# Side-chain chemistry at a nanobody interface with a DUF86 protein

A helical surface that interleaves hydrophobic and charged side chains poses a double problem: a binder must cover the nonpolar patches without leaving polar groups buried and unpaired. The target here, a DUF86 domain-containing protein from Cyanophyceae, presented such a surface to a nanobody (VHH). All structures and binding effects described below were predicted by computation, and none was measured in the laboratory.

Target sequence: MENNDEKLSAILYQITIIGEATKRLSVIFRQQHPEIPWREMAGMRDVIVHKYDQLDLDVVWDIVENKLTELLKAIAPLL

Starting nanobody: QVKLEESGGGLVQAGGSLRLSCAASERISGPYFLAWFRQAPGAEREFVAVIISKSGNTYYADSVKGRFTISRDNAKVTVYLQMNNLKREDTAVYFCAVLDFGDDPDYFPLDAYWGQGTQVTVSS

The two are predicted to dock like this:
């Protein structure tokens, strides 16, 4: 990415998309699918919060675009 | 369920100022970000500013740096956007967003809430 503004913007926008997708993950659904790595996903969320605030945006982008988004795409058919 | 209500938009002359407010319907216990986005007709929604709940740090799009200031009310979940030296290019619907990250170590709840938007129109 060419500058921090583009990274800051793209990351926040993608986080809002992820947030909308996670609204469909009810407590019951999560309990029914213990094979999904919920704890590891919670860890990714924690890294996103800390690394964004430190402006370590390449790490955040990798998590948001490559790891977390792909996991949510894999979960969507099970809903 | 968190609901967001924006206010403060309107018509203003170039060079003028407006102050936007966004109030959340309930408190948020975990870490969260408060953000403003905007969308001009025919354009994609673009980031304007964000404030990090835990640190209080702020970050801005280059197009608004030095002109806009994001702030919050410590007593409740309310975010403000002070917009100074407004330009025609700032004309858009402005949306507030809350990104609620939670802190549950066993689940991944990331909740995003959007306001309905408030129109800002900058005339020449």
């Amino acid at each position: 990415m060419e500058n921090n503004d583009e990274k800051l913007s793209a990351i926040l926008y993608q986080i809002t998309i992820i947030g909308e997708a996670t609204k469909r993950l009810s407590v019951i659904f999560r309990q029914q699918h213990p094979e999904i790595p919920w704890r590891e996903m919670a860890g990714m969320r924690d890294v996103i919060v800390h690394k964004y605030d430190q402006l370590d945006l390449d790490v955040v982008w990798d998590i948001v675009e490559n790891k977390l988004t792909e996991l949510l795409k894999a979960i969507a058919p099970l809903l | 369920q968190v609901k967001l209500e924006e206010s403060g938009g309107g018509l203003v002359q170039a060079g003028g100022s407006l102050r936007l407010s966004c109030a959340a319907s309930e408190r948020i216990s975990g870490p969260y970000f408060l953000a403003w986005f905007r969308q001009a007709p025919g354009a994609e929604r673009e980031f304007v500013a964000v404030i990090i709940s835990k640190s209080g740090n702020t970050y801005y799009a280059d197009s608004v740096k030095g002109r806009f200031t994001i702030s919050r009310d410590n007593a409740k979940v309310t975010v403000y956007l002070q917009m100074n030296n407004l330009k025609r290019e700032d004309t858009a619907v402005y949306f507030c967003a809350v990104l609620d990250f939670g802190d549950d170590p066993d689940y991944f709840p990331l909740d995003a809430y959007w306001g309905q938007g408030t129109q800002v129109t900058v005339s020449s």

Residues were numbered sequentially along each chain, not by an antibody scheme. Each candidate was made from, and compared with, the best design so far, termed the reference.

In the starting model, the nanobody's framework lay against target Leu12 and Tyr13, and CDR2 surrounded target Asp53. CDR3 spread across the helices bearing target Ile15, Thr22 and Arg45.

## CDR3 and the CDR2 contact with target Asp53

Following L110P in CDR3, the complex was predicted to be far less stable. Leu110 had packed against target Ile15 and Ile18 while its backbone hydrogen-bonded to target Thr22, whereas the candidate gave no reliable binding geometry. Proline has less reach, lacks an amide hydrogen and restricts the backbone, any of which could have disturbed this arrangement.

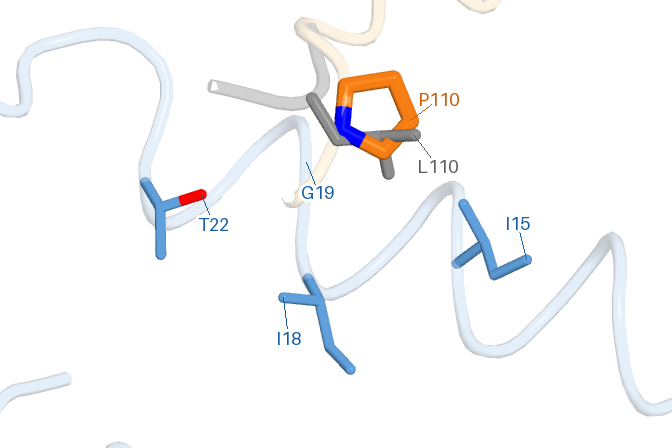
L110P near target Ile15, Ile18 and Thr22, with the old side chain in gray, the new one in orange and target residues in blue. Here and below, any dashes link polar atoms that lie close in one sampled model; only those that persist from model to model count as bonds in the text.

In terms of predicted binding, S55R in CDR2 together with Y107F in CDR3 made the nanobody far inferior to the reference. Ser55 had hydrogen-bonded to target Asp53, and Tyr107 had rested on target Arg30. The candidate could not be placed with confidence, so the effects of the bulky arginine and the missing tyrosine hydroxyl were inseparable.

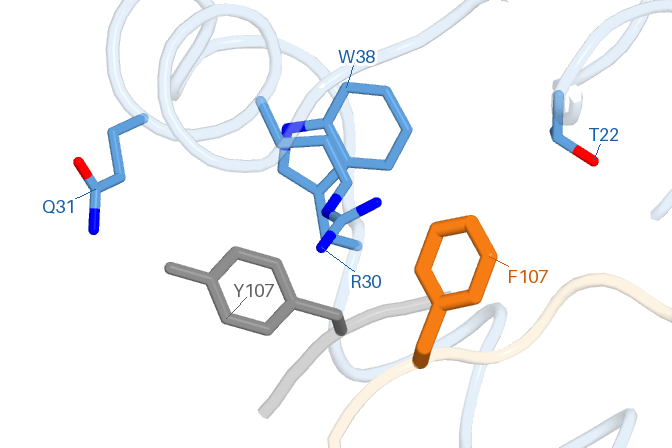
Y107F beside target Thr22, Arg30, Gln31 and Trp38.

For binding to the target, N57S in CDR2 was computed to be strongly detrimental. Asn57 had hydrogen-bonded to target Asp53, and the serine variant yielded no dependable complex. Serine is shorter but can also donate a hydrogen bond, so the original contact did not readily explain so large a loss.

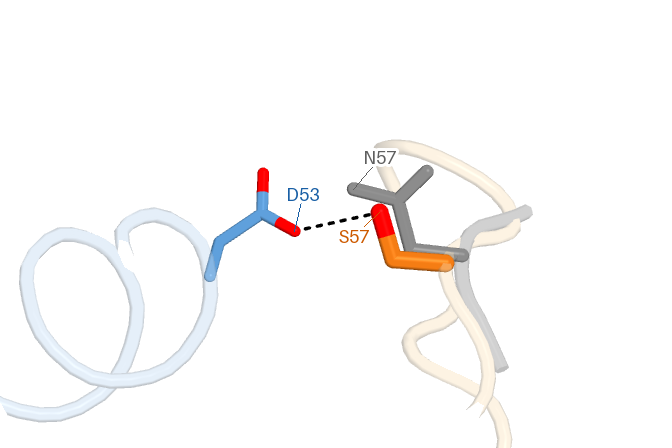
N57S beside target Asp53.

## CDR3 along the target helices

Following G102L and L110I, both in CDR3, the modelled complex was less stable. Leu102, like the glycine before it, only grazed the target. Ile110 kept target Ile15 and reached Arg45, but lost Ile18 and the backbone bond to Thr22. Nanobody Phe108 also left target Thr22 and Ala42, and Phe101 exchanged target Ile15 for Ile48. New contacts with target Arg24 apparently did not compensate for this rearrangement, which either mutation could have caused.

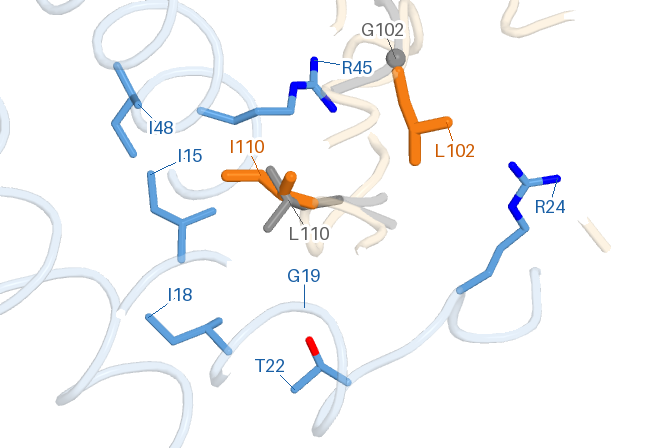
L110I and G102L with target Ile15, Ile18, Thr22, Arg24 and Arg45.

In terms of binding, S55Y in CDR2 with F101Y in CDR3 presumably left the nanobody well below the reference. Ser55 had bonded to target Asp53, while Phe101 had packed on target Ile15, Arg45 and Val49. No credible complex emerged. Crowding at position 55 and a hydroxyl in the nonpolar surroundings of position 101 were both plausible causes.

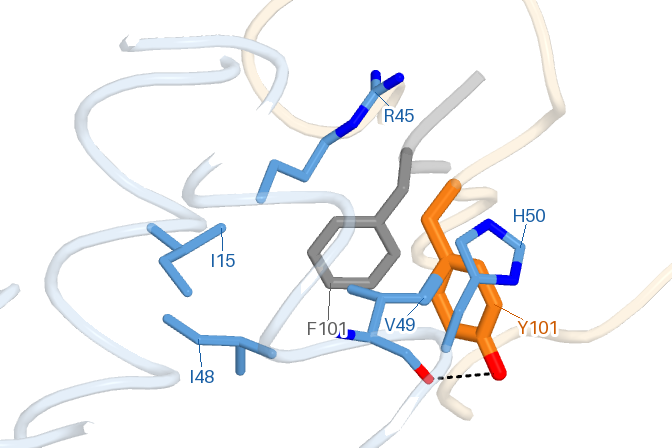
F101Y among target Ile15, Arg45, Ile48 and Val49.

The CDR3 mutation L110K was predicted to be highly detrimental to binding, and left the nanobody without a well-defined position on the target. Lysine would have brought a charge to the patch that leucine covered, target Ile15 and Ile18, probably at a cost in desolvation.

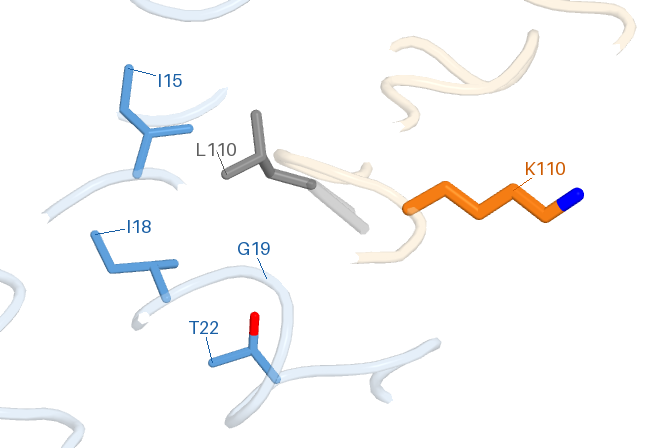
L110K near target Ile15, Ile18, Gly19 and Thr22.

Following Y113V, at the end of CDR3, the computed complex was much less stable. Tyr113 had only brushed target Lys23, yet the valine variant gave no trustworthy geometry. So faint a contact did not account for the result; the ring may have supported the loop itself.

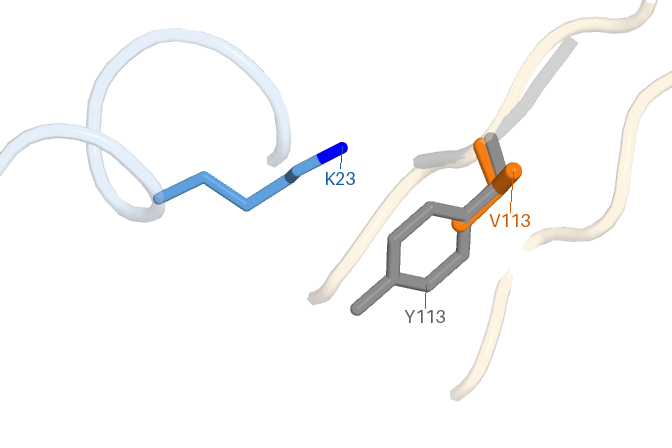
Y113V beside target Lys23.

In terms of predicted binding, P109L in CDR3 made the candidate far inferior to the reference. Pro109 had made only marginal contact with target Arg45, and no convincing complex was found with leucine. The contacts offered little explanation, although a branched nonpolar side chain may have fitted this part of the loop poorly.

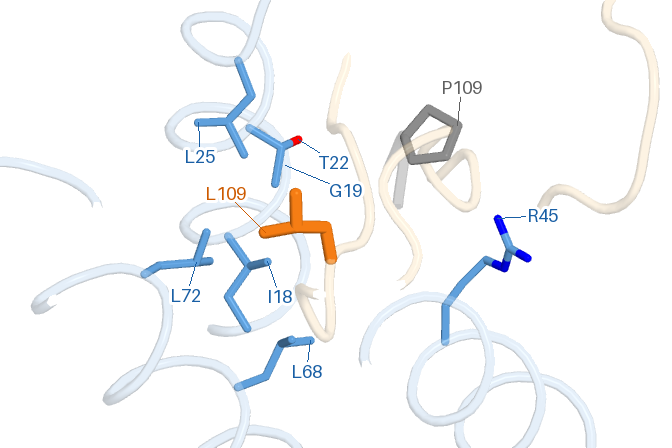
P109L laid onto the earlier design's pose, near target Ile18, Thr22, Leu25 and Arg45.

For binding, Y107L in CDR3 was expected to be severely detrimental. Tyr107 had packed on target Arg30, whereas the leucine variant could not be reliably positioned. An aromatic ring offers arginine a flat face and cation–π attraction, which leucine presumably could not replace.

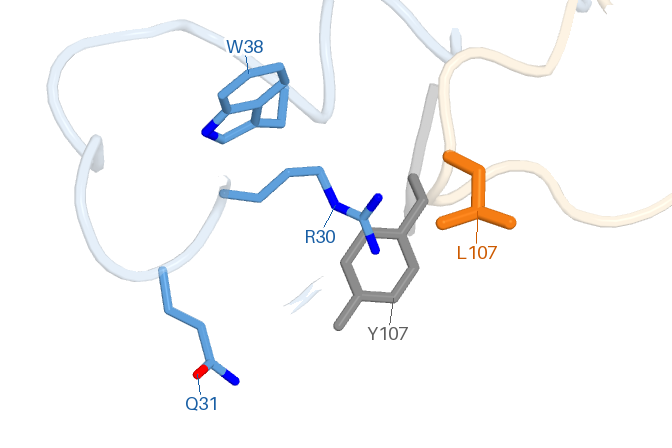
Y107L beside target Arg30, Gln31 and Trp38.

## Contacts around target Asp53 and Arg45

Following N57S in CDR2 and P109Q in CDR3, the complex was predicted to be more stable, and this candidate became the reference. Ser57 preserved the hydrogen bond to target Asp53. The backbone of Gln109 bonded to target Arg45, which proline had scarcely reached, although nanobody Leu110 lost its packing on target Ile18.

Because N57S alone had fared badly, P109Q made the difference in the serine background, though it was never tried by itself. Removing proline was probably not the whole explanation, since leucine had been unfavorable there. The polar glutamine may have better suited the neighborhood of the arginine.

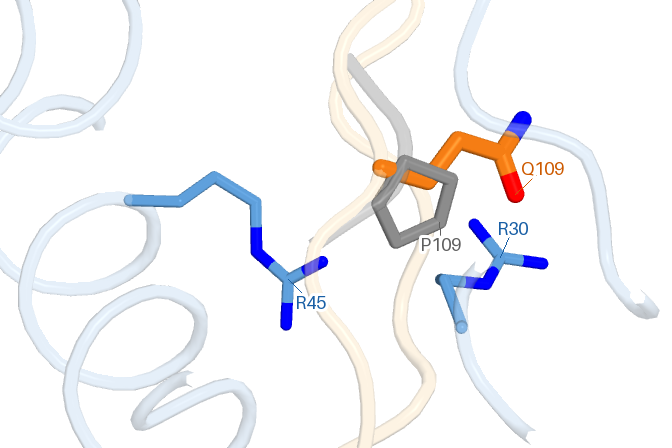
P109Q with target Arg30 and Arg45.

In terms of binding, F108H in CDR3 presumably made the nanobody far inferior to the new reference. Phe108 had nestled among target Thr22, Met41, Arg45 and Leu68, with a backbone bond to target Arg30. Histidine gave no dependable complex, plausibly because its smaller, polar ring was a poor match for this largely nonpolar pocket.

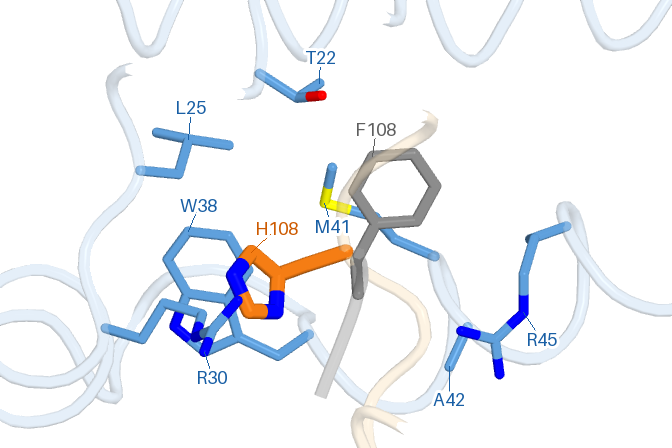
F108H laid onto the earlier design's pose, among target Thr22, Arg30, Met41 and Arg45.

For predicted binding, I52M in CDR2 was strongly detrimental. Methionine packed on target Tyr52 and Asp53 as isoleucine had, but nanobody Ser57 lost its bond to Asp53, and Tyr59 its bond to that residue's backbone. Nanobody Pro31 replaced Phe33 against target Val49, and the backbone of Tyr107 gained a bond to target Arg45. The compact, β-branched isoleucine may therefore have held its polar neighbors in register.

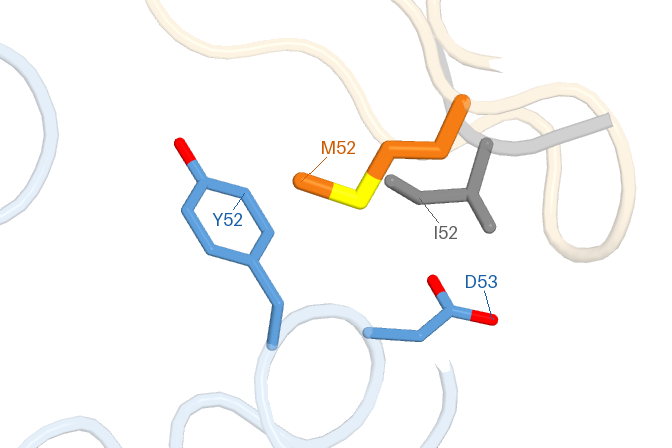
I52M against target Tyr52 and Asp53.

Following F101L in CDR3, the modelled complex was far less stable and had no clear geometry. Phe101 had spanned target Ile15, Arg45 and Val49 while its backbone bonded to Arg45. Leucine is also hydrophobic, which suggested that the size and flatness of the ring mattered.

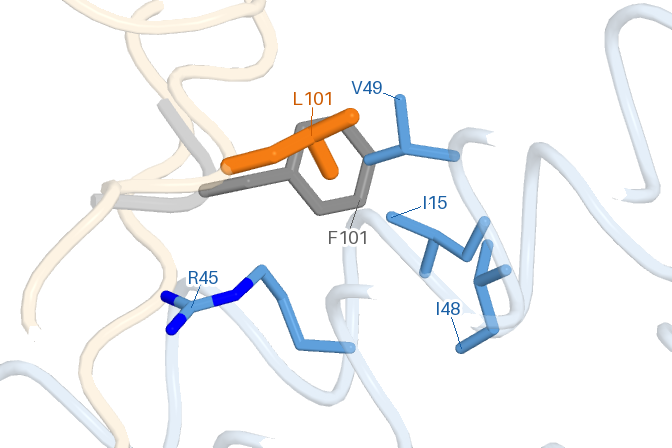
F101L among target Ile15, Arg45, Ile48 and Val49.

## The acidic residues of CDR3

In terms of predicted binding, D111E made the nanobody superior to the reference, and it was carried forward. Aspartate and glutamate alike only skimmed target Gly19, Thr22 and Lys23, so no new contact explained the gain. The longer side chain may have placed its charge more favorably relative to the lysine.

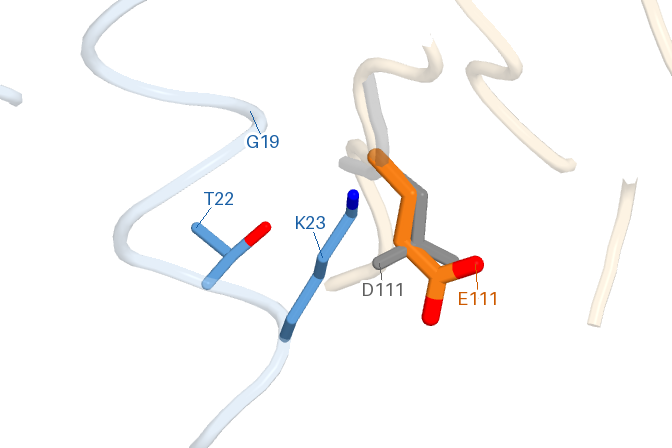
D111E near target Gly19, Thr22 and Lys23.

For binding, D103N together with D104L was computed to be highly detrimental. Asp103 had lain at the fringe of target Arg45, and the backbone of Asp104 had bonded to it. The candidate gave no reliable complex. Removing negative charge beside the arginine was a possible cause, but neither mutation could be singled out.

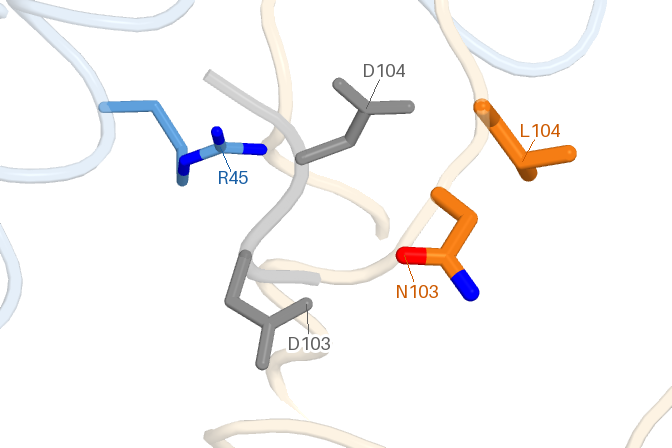
D104L and D103N laid onto the earlier design's pose, beside target Arg45.

Following D103E, the complex was predicted to be more stable, and the mutation was retained. Glu103 kept the charge but made no persistent target contact, where aspartate had grazed target Arg45. Elsewhere, nanobody Tyr107 gained a hydrogen bond to target Arg30, and Leu110 regained target Ile18. The benefit thus appeared indirect, perhaps arising from a better seating of the loop.

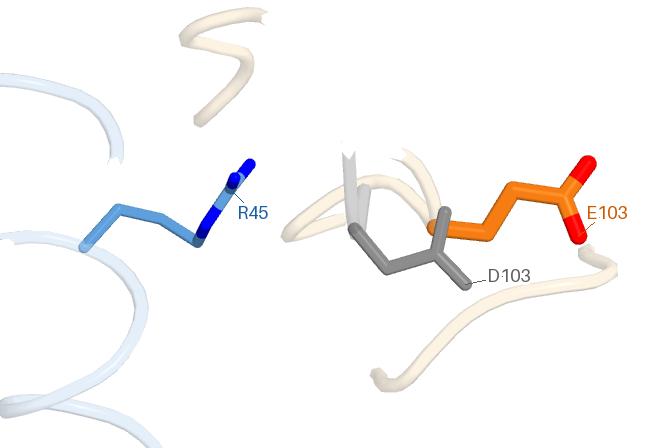
D103E with target Arg45.

## The assembled interface

The best design carried N57S, P109Q, D111E and D103E. It was predicted to bind far better than the starting nanobody, with a confidently modelled interface.

Final nanobody: QVKLEESGGGLVQAGGSLRLSCAASERISGPYFLAWFRQAPGAEREFVAVIISKSGSTYYADSVKGRFTISRDNAKVTVYLQMNNLKREDTAVYFCAVLDFGEDPDYFQLEAYWGQGTQVTVSS

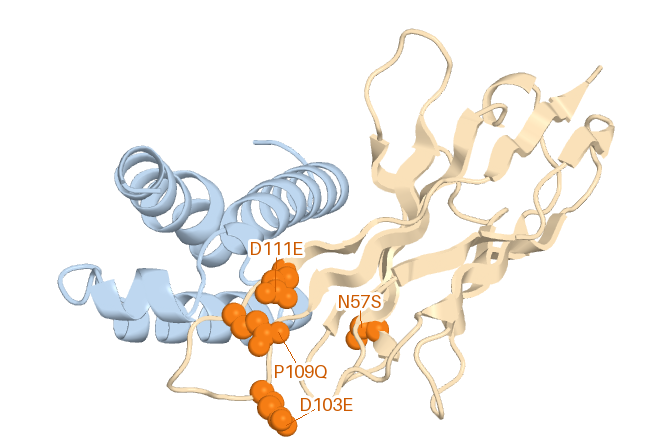
The whole final complex, with the target in pale blue, the nanobody in pale orange and the side chains that differ from the start as orange spheres.

The predictions favored a CDR3 with large nonpolar anchors: Phe101 over target Ile15 and Val49, Phe108 against target Met41 and Leu68, and Leu110 on target Ile18. They also favored tyrosine at nanobody position 107, facing target Arg30, and at 113, beside target Lys23. Glutamine suited position 109, whose backbone joined those of 101, 104 and 107 in bonding to target Arg45. Glutamate was preferred to aspartate at the peripheral positions 103 and 111.

In CDR2, the models favored Ile52 alongside hydrogen-bond donors to target Asp53, namely Ser55, Ser57 and Tyr59, with Ser57 supported only in the presence of Gln109. Nanobody Phe37, Phe47 and Leu99 covered target Leu12, and Asp106 paired with target Arg39, but these positions were never varied.

The predictions argued against shrinking the aromatic anchors, placing histidine at 108, proline or lysine at 110, leucine at 109 or methionine at 52. Bulky residues at 55 and loss of the acids at 103 and 104 were also disfavored, though only in paired mutations.